The target is GTP-binding protein HflX from Belnapia rosea, or possibly one domain of it.

Target sequence: MQAMCDPQQTLQHNPMVEDLLVLPYAKQGLIGEVYESAWVLSEEHDETGRVLRVRGLPGAITRLQRSLAAH

Starting minibinder sequence: SLRRRMLRFLVRLYAGGLSESEASRTLSRLIREMRELIRRSRRGSRAVRREALILRAIVRTARNQGFRRLADKYERRLRRVEREEEALANQ

Predicted complex (target, then binder):
Amino acid sequence: MQAMCDPQQTLQHNPMVEDLLVLPYAKQGLIGEVYESAWVLSEEHDETGRVLRVRGLPGAITRLQRSLAAH
Amino acid sequence: SLRRRMLRFLVRLYAGGLSESEASRTLSRLIREMRELIRRSRRGSRAVRREALILRAIVRTARNQGFRRLADKYERRLRRVEREEEALANQ
């Protein structure tokens, strides 16, 4: 997590979840949608793709996963 | 490093570049190494959360690839780790 001083917010009534999104190189065009739909906490990459650690509403994460799974 | 190798594995798994037997062997090695690091961690809760995130991604991706045995095996481990994560959150 790049911003370690960012306080963890209380989750008592916040349904936010954390997940890993896998973006193969062929799907790099979807990266903007990820940044617009979720909080990107960190990003790792190599020549074959990226893995993004994100936080967001479960519905948003599910929609992103569906977009990434489509051909 | 372990992080880089795990990243490369996840991307290859998603892209369909691995057979189920290759994925199973590679994942066994990576998970064993990750668990060793977690056992040595002074801040177990952060490491347990990271393990849960990785396992969740692995199970989802394995199911998407039709690797049912692999997904079922690691879903059981994921549920144990999620219970640990929850227990640590209640401290």

Every structure and binding outcome here comes from computational prediction, and none has been measured.

## Candidate 1: positions 57 and 64

What happens when the starting binder, our first baseline, takes p.Ala57Ile and p.Asn64Glu in helix 3?

Prediction: It becomes a poorer predicted binder, with no reliable placement on the target. Ala57 rests against the target's Leu20, while Asn64 has no lasting contact. Either the added bulk or the new charge could be responsible.

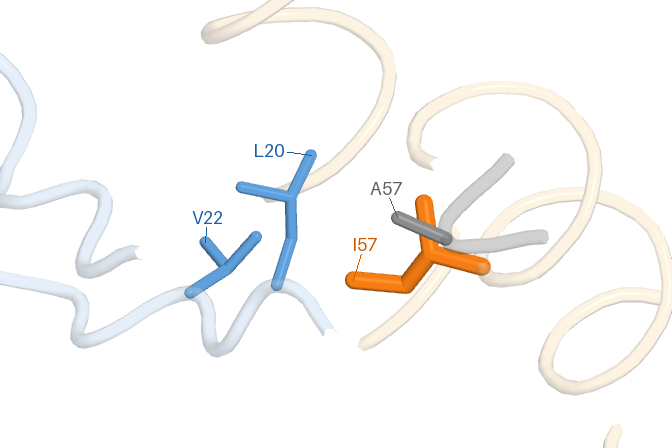
The p.Ala57Ile substitution near target Leu20 and Val22, with the old side chain gray, the new one orange and target residues blue. Throughout, dashed lines are the polar contacts of just the one model drawn; the text follows the consensus of the predictions, so the two can differ.

## Candidate 2: positions 14 and 57

How does the binder fare with p.Tyr14Leu in helix 1, alongside p.Ala57Val?

Prediction: The modelled interface deteriorates, and the binding position is uncertain. Tyr14 touches the target's Val22, Pro24 and Leu68, and hydrogen-bonds to the backbone of Leu68 and Ala69. Leucine's side chain cannot make those bonds, but with position 57 also changed, the cause stays open.

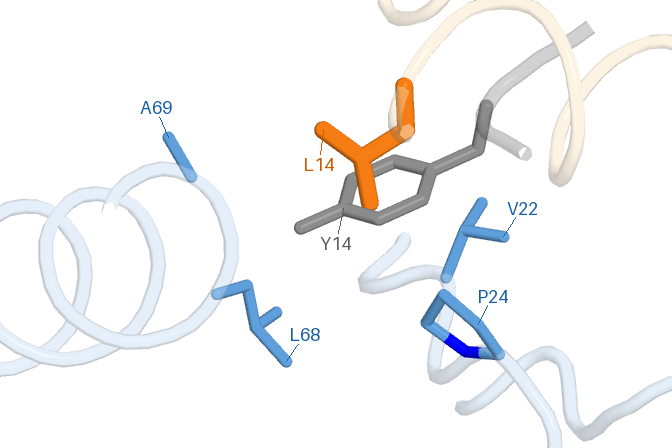
A close-up of p.Tyr14Leu with target Val22, Pro24, Leu68 and Ala69.

## Candidate 3: positions 11 and 60

What follows from p.Val11His in helix 1 and p.Arg60Asn in helix 3?

Prediction: This is a poorer predicted binder, lacking a trustworthy pose. Val11 lies against the target's Thr48 and Gly49, while Arg60 forms a salt bridge with target Asp19 and touches Gln65. Histidine brings a larger, polar ring and asparagine removes the charge, so either could hurt.

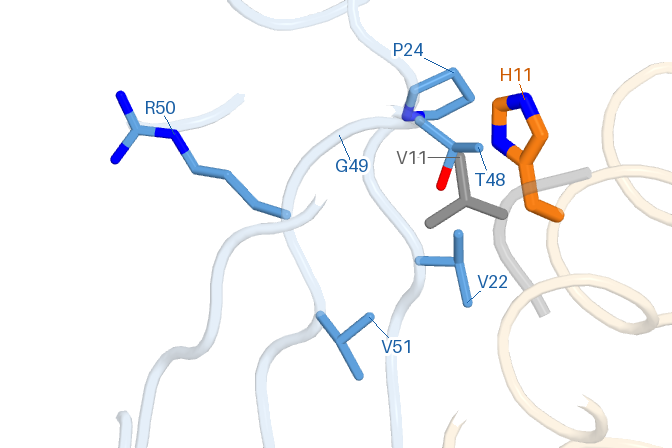
The p.Val11His substitution among target Val22, Pro24, Thr48, Gly49 and Val51.

## Candidate 4: positions 53 and 60

What do p.Leu53Asn and p.Arg60Lys do in helix 3?

Prediction: The modelled interface deteriorates, leaving no dependable pose. The binder's Leu53 covers target Glu18, Asp19 and Leu20, and asparagine offers less nonpolar surface. Lysine keeps Arg60's charge but has different hydrogen-bonding geometry. The two effects cannot be separated.

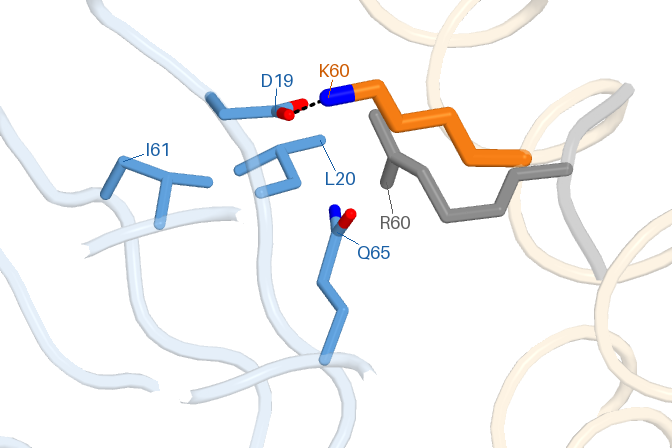
A view of p.Arg60Lys with target Asp19, Leu20, Ile61 and Gln65.

## Candidate 5: position 60

What about p.Arg60His alone?

Prediction: The candidate is a poorer predicted binder and cannot be placed with confidence. Histidine is shorter than arginine and mostly uncharged at neutral pH. Together with the lysine and asparagine candidates, this suggests that target Asp19 suits arginine's reach and charged tip.

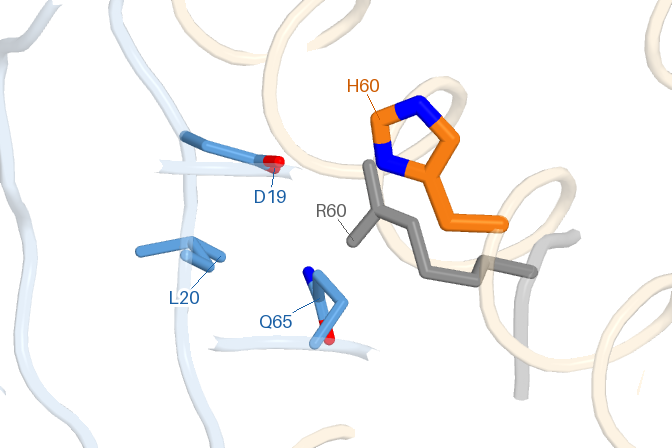
The p.Arg60His substitution beside target Asp19, Leu20 and Gln65.

## Candidate 6: positions 7 and 53

How does p.Leu7Ile in helix 1 combine with p.Leu53Phe?

Prediction: The modelled interface deteriorates, and its geometry is unresolved. Leu7 touches the target's Glu44, His45 and Val51, while the binder's Leu53 meets the strand at target Glu18 to Leu20. Both substitutions stay hydrophobic, so shape may be the problem at either site. The starting design remains the baseline.

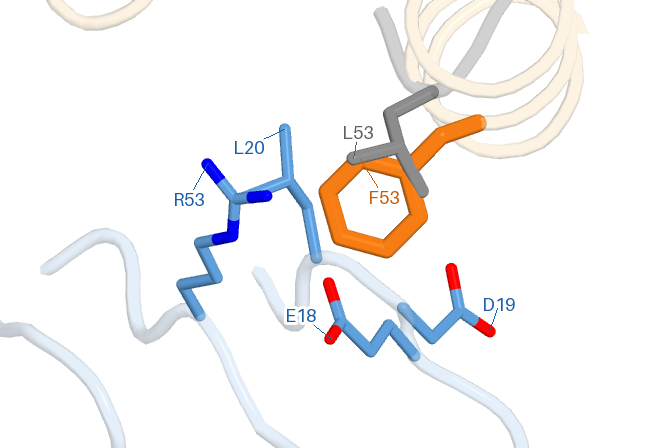
A close-up of p.Leu53Phe with target Glu18, Asp19, Leu20 and Arg53.

## Candidate 7: position 14

What is the effect of p.Tyr14Val?

Prediction: The result is a far better predicted binder. Valine gives up tyrosine's contacts with target Leu68 and Ala69, hydrogen bonds included, but keeps Val22 and Pro24. The binder's Ala15 now reaches Pro24 too. A compact side chain, shorter than either tyrosine or leucine, may let helix 1 settle onto this nonpolar patch. This becomes the baseline.

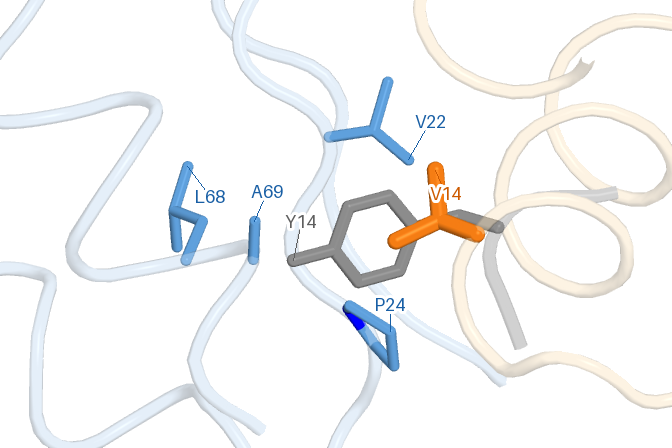
The p.Tyr14Val substitution with target Val22, Pro24, Leu68 and Ala69.

## Candidate 8: positions 49 and 53

How does helix 3 respond to p.Arg49Leu with p.Leu53Phe?

Prediction: The modelled interface deteriorates sharply, and no credible pose emerges. In the baseline, the binder's Arg49 pairs with target Glu18, and its Leu53 touches target Glu18, Asp19 and Arg53. Losing the salt bridge, adding a rigid ring, or both could explain it.

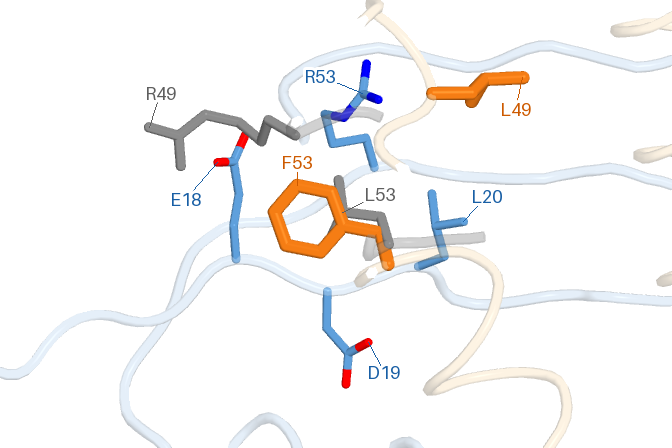
The p.Leu53Phe and p.Arg49Leu substitutions near target Glu18, Asp19, Leu20 and Arg53.

## Candidate 9: positions 7 and 11

What comes of p.Leu7Arg and p.Val11Ile in helix 1?

Prediction: Together they make a better predicted binder. Arg7 loses leucine's contact with target His45, keeps Glu44 and Val51, and adds salt bridges to Glu44 and Asp46. Ile11 retains valine's current partners, target Val22, Pro24, Thr48 and Gly49, and also reaches Val51. Matching charge and fuller packing may both contribute, and the pair enters the baseline.

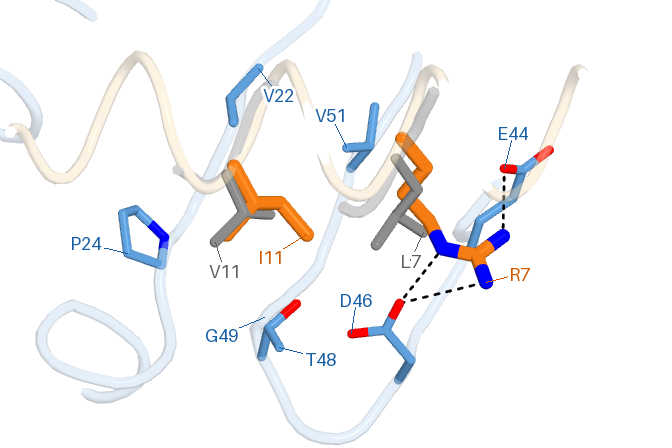
A view of p.Val11Ile and p.Leu7Arg with target Val22, Pro24, Glu44, Asp46 and Val51.

## Candidate 10: position 72

What does p.Asp72Arg do in helix 4?

Prediction: The modelled interface is essentially unchanged. Neither side chain makes sustained contact with the target, which probably explains why reversing the charge matters so little. The baseline keeps Asp72.

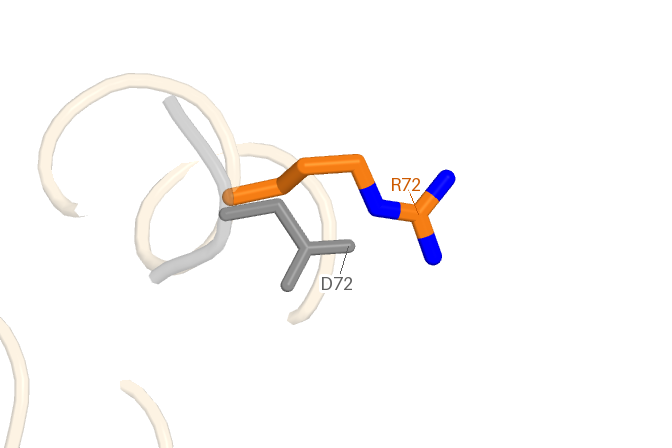
The p.Asp72Arg substitution, with no target residue near enough to draw.

## Candidate 11: position 57

How does p.Ala57Met play out?

Prediction: It gives a much poorer predicted binder. Ala57 touches target Leu20, but methionine finds no steady partner and the binder shifts position. The binder's Arg8, Leu10 and Leu53 lose their contacts with target Glu47, Val22 and Arg53, respectively. Methionine is probably too long for this space.

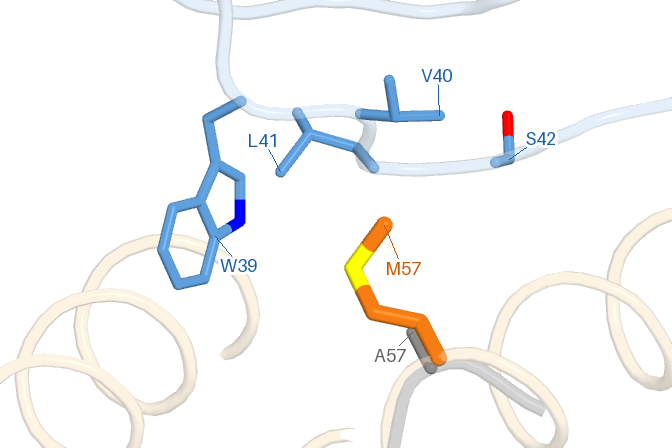
The p.Ala57Met substitution near target Trp39, Val40, Leu41 and Ser42, with the old binder overlaid on the new pose.

## Candidate 12: position 53

Where does p.Leu53Tyr lead?

Prediction: The modelled interface deteriorates severely, with no convincing placement. The binder's Leu53 nestles among target Glu18, Asp19, Leu20 and Arg53. An aromatic ring may not fit there, consistent with both phenylalanine candidates, although only tyrosine is tested alone.

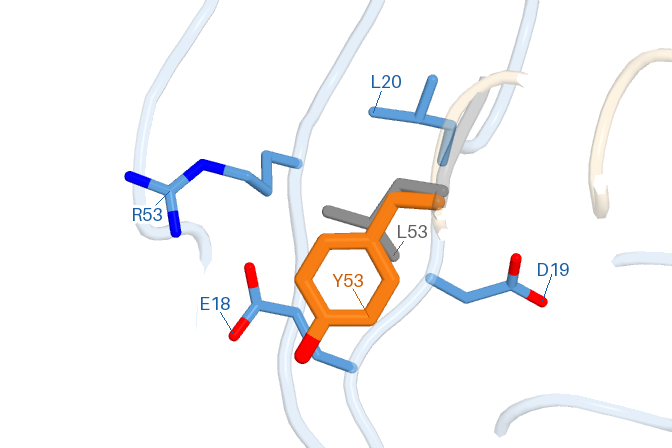
The p.Leu53Tyr variant overlaid on the baseline pose, with target Glu18, Asp19, Leu20 and Arg53.

## Candidate 13: position 57

What happens with p.Ala57Val on its own?

Prediction: The modelled interface improves. Valine keeps alanine's contact with target Leu20 and adds Val22. The binder's Arg60 gains a hydrogen bond to Leu20's backbone, while its Leu53 loses touch with that residue. Valine seems to fill a small space that longer side chains may overfill. Candidate 2's poorer result may therefore reflect its Leu14 or its earlier baseline. Val57 is carried forward.

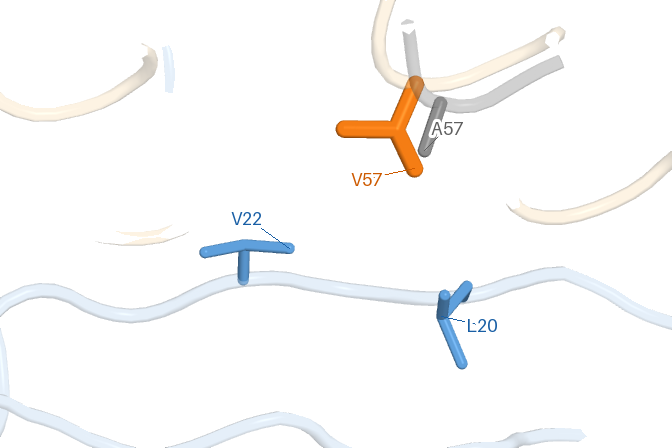
A close-up of p.Ala57Val with target Leu20 and Val22.

## Candidate 14: position 7

What does reversing the charge with p.Arg7Glu do?

Prediction: A poorer predicted binder results. Glutamate still touches target Glu44 and Val51, but the salt bridges to Glu44 and Asp46 disappear, and its negative charge sits close to Glu44's. With the packing partners retained, charge is the likely cause.

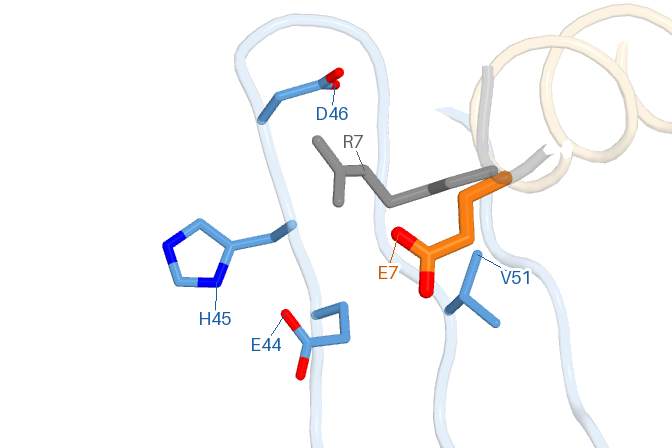
The p.Arg7Glu substitution beside target Glu44, His45, Asp46 and Val51.

## Candidate 15: positions 50 and 53

How do p.Arg50Lys and p.Leu53Ile fare in helix 3?

Prediction: The modelled interface deteriorates greatly. The binder's Arg50 only grazes target Glu44, and lysine has no steady contact. Ile53 trades leucine's contacts with target Glu18, Asp19 and Arg53 for Leu20, and the binder's Val57 loses target Val22. Isoleucine's branching may disturb the fit, though lysine could share the blame.

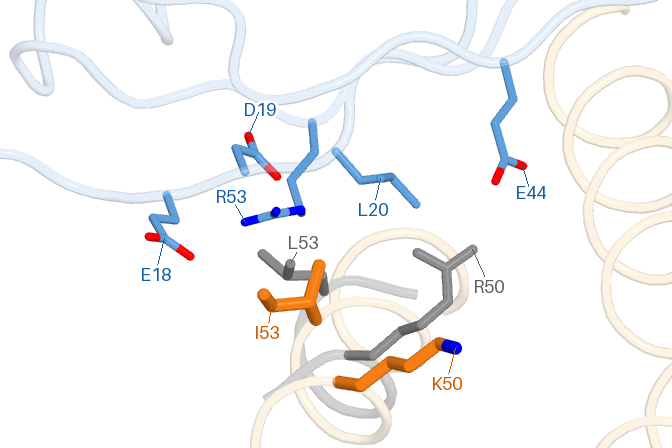
The p.Leu53Ile and p.Arg50Lys substitutions with target Glu18, Asp19, Leu20, Glu44 and Arg53.

## Candidate 16: position 10

What is the consequence of p.Leu10Ile in helix 1?

Prediction: This is a far poorer predicted binder, and its pose is uncertain. Leu10 leans against target Val22. Isoleucine is the same size but branches nearer the backbone, which may spoil that fit or the helix's own packing.

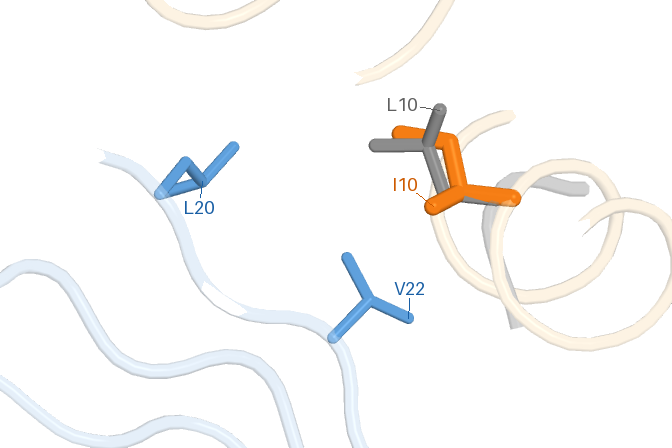
The p.Leu10Ile variant overlaid on the baseline pose, with target Leu20 and Val22.

## Candidate 17: position 15

How does p.Ala15Leu affect helix 1's fit?

Prediction: The modelled interface deteriorates. Leucine touches target Pro24 as alanine does, but the binder's Ile11 loses target Val51 and its Val57 loses target Val22. The extra bulk may prop the binder slightly away from the surface.

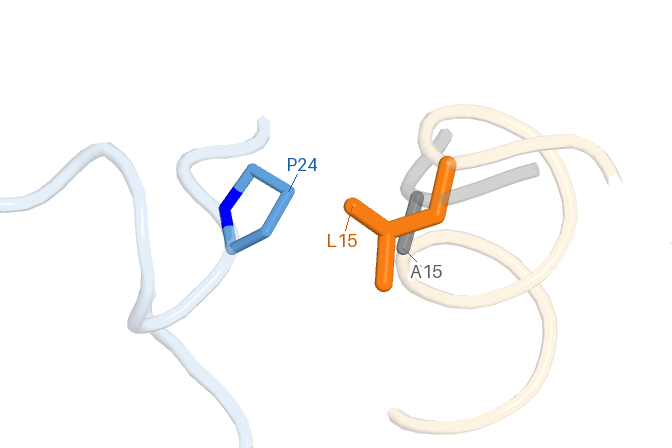
A close-up of p.Ala15Leu with target Pro24.

## Candidate 18: position 8

What does p.Arg8Lys change in helix 1?

Prediction: The modelled interface holds about steady. Lysine forms the same salt bridges as arginine, with target Asp46 and Glu47, so either positive side chain appears to serve. Arg8 stays in the baseline.

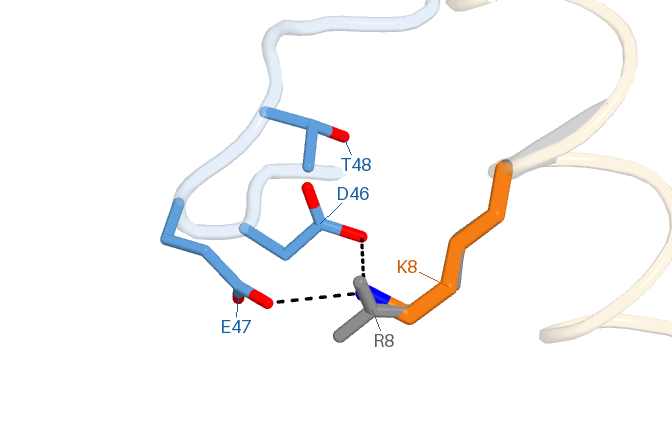
The p.Arg8Lys substitution near target Asp46, Glu47 and Thr48.

## Candidate 19: position 10

How does the binder respond to p.Leu10Phe?

Prediction: It becomes a much poorer predicted binder, without a reliable pose. Leucine's contact with target Val22 has no clear counterpart. Since isoleucine also fares badly, the site seems to need leucine's particular shape, though that contact alone does not explain such sensitivity.

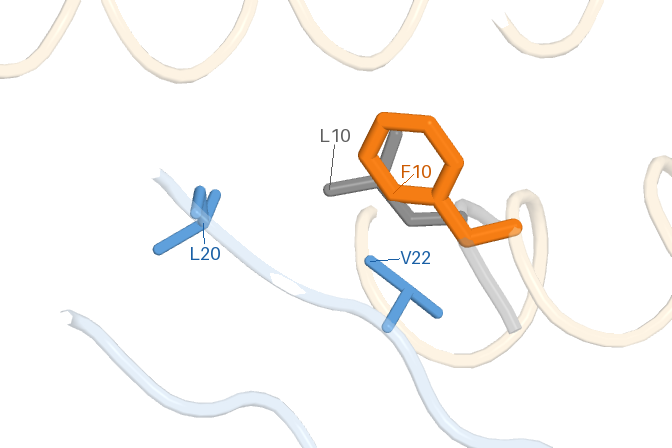
The p.Leu10Phe variant overlaid on the baseline pose, with target Leu20 and Val22.

## What the predictions favor

The best design is candidate 13, which carries p.Leu7Arg, p.Val11Ile, p.Tyr14Val and p.Ala57Val. It is a far better predicted binder than the start, with a confidently modelled interface.

Final sequence: SLRRRMRRFLIRLVAGGLSESEASRTLSRLIREMRELIRRSRRGSRAVRREALILRVIVRTARNQGFRRLADKYERRLRRVEREEEALANQ

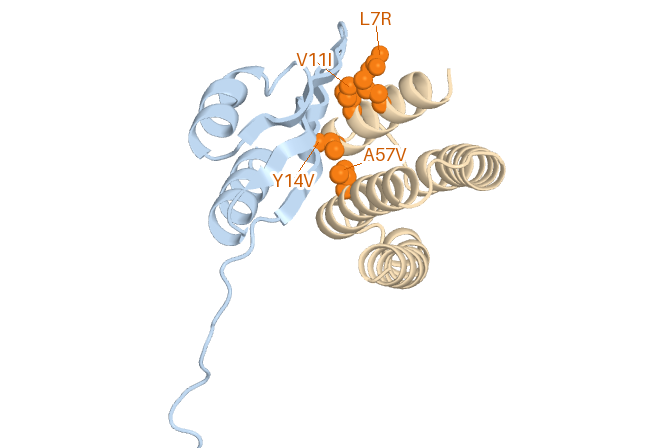
The final complex, with the target pale blue, the binder pale orange and side chains that differ from the start as orange spheres.

The predictions favor closely fitted aliphatic side chains from helices 1 and 3 over the target's Leu20, Val22, Pro24 and Val51. On the binder, that means leucine at 10, valine at 14 and 57, alanine at 15, and isoleucine at 11, though the last is tested only together with Arg7. Binder position 53 favors leucine, lying against target Glu18, Asp19 and Arg53.

Around this core, the predictions favor positive charge. The binder's Arg3, Arg7 and Arg8 meet the acidic patch of target Glu44, Asp46 and Glu47, with lysine an equal option at 8. The binder's Arg60 pairs with target Asp19 and hydrogen-bonds to the backbone of Leu20.

On the binder, the predictions argue against aromatic rings at 10, 14 and 53, isoleucine at 10, long side chains at 15 and 57, negative charge at 7, and replacing Arg60.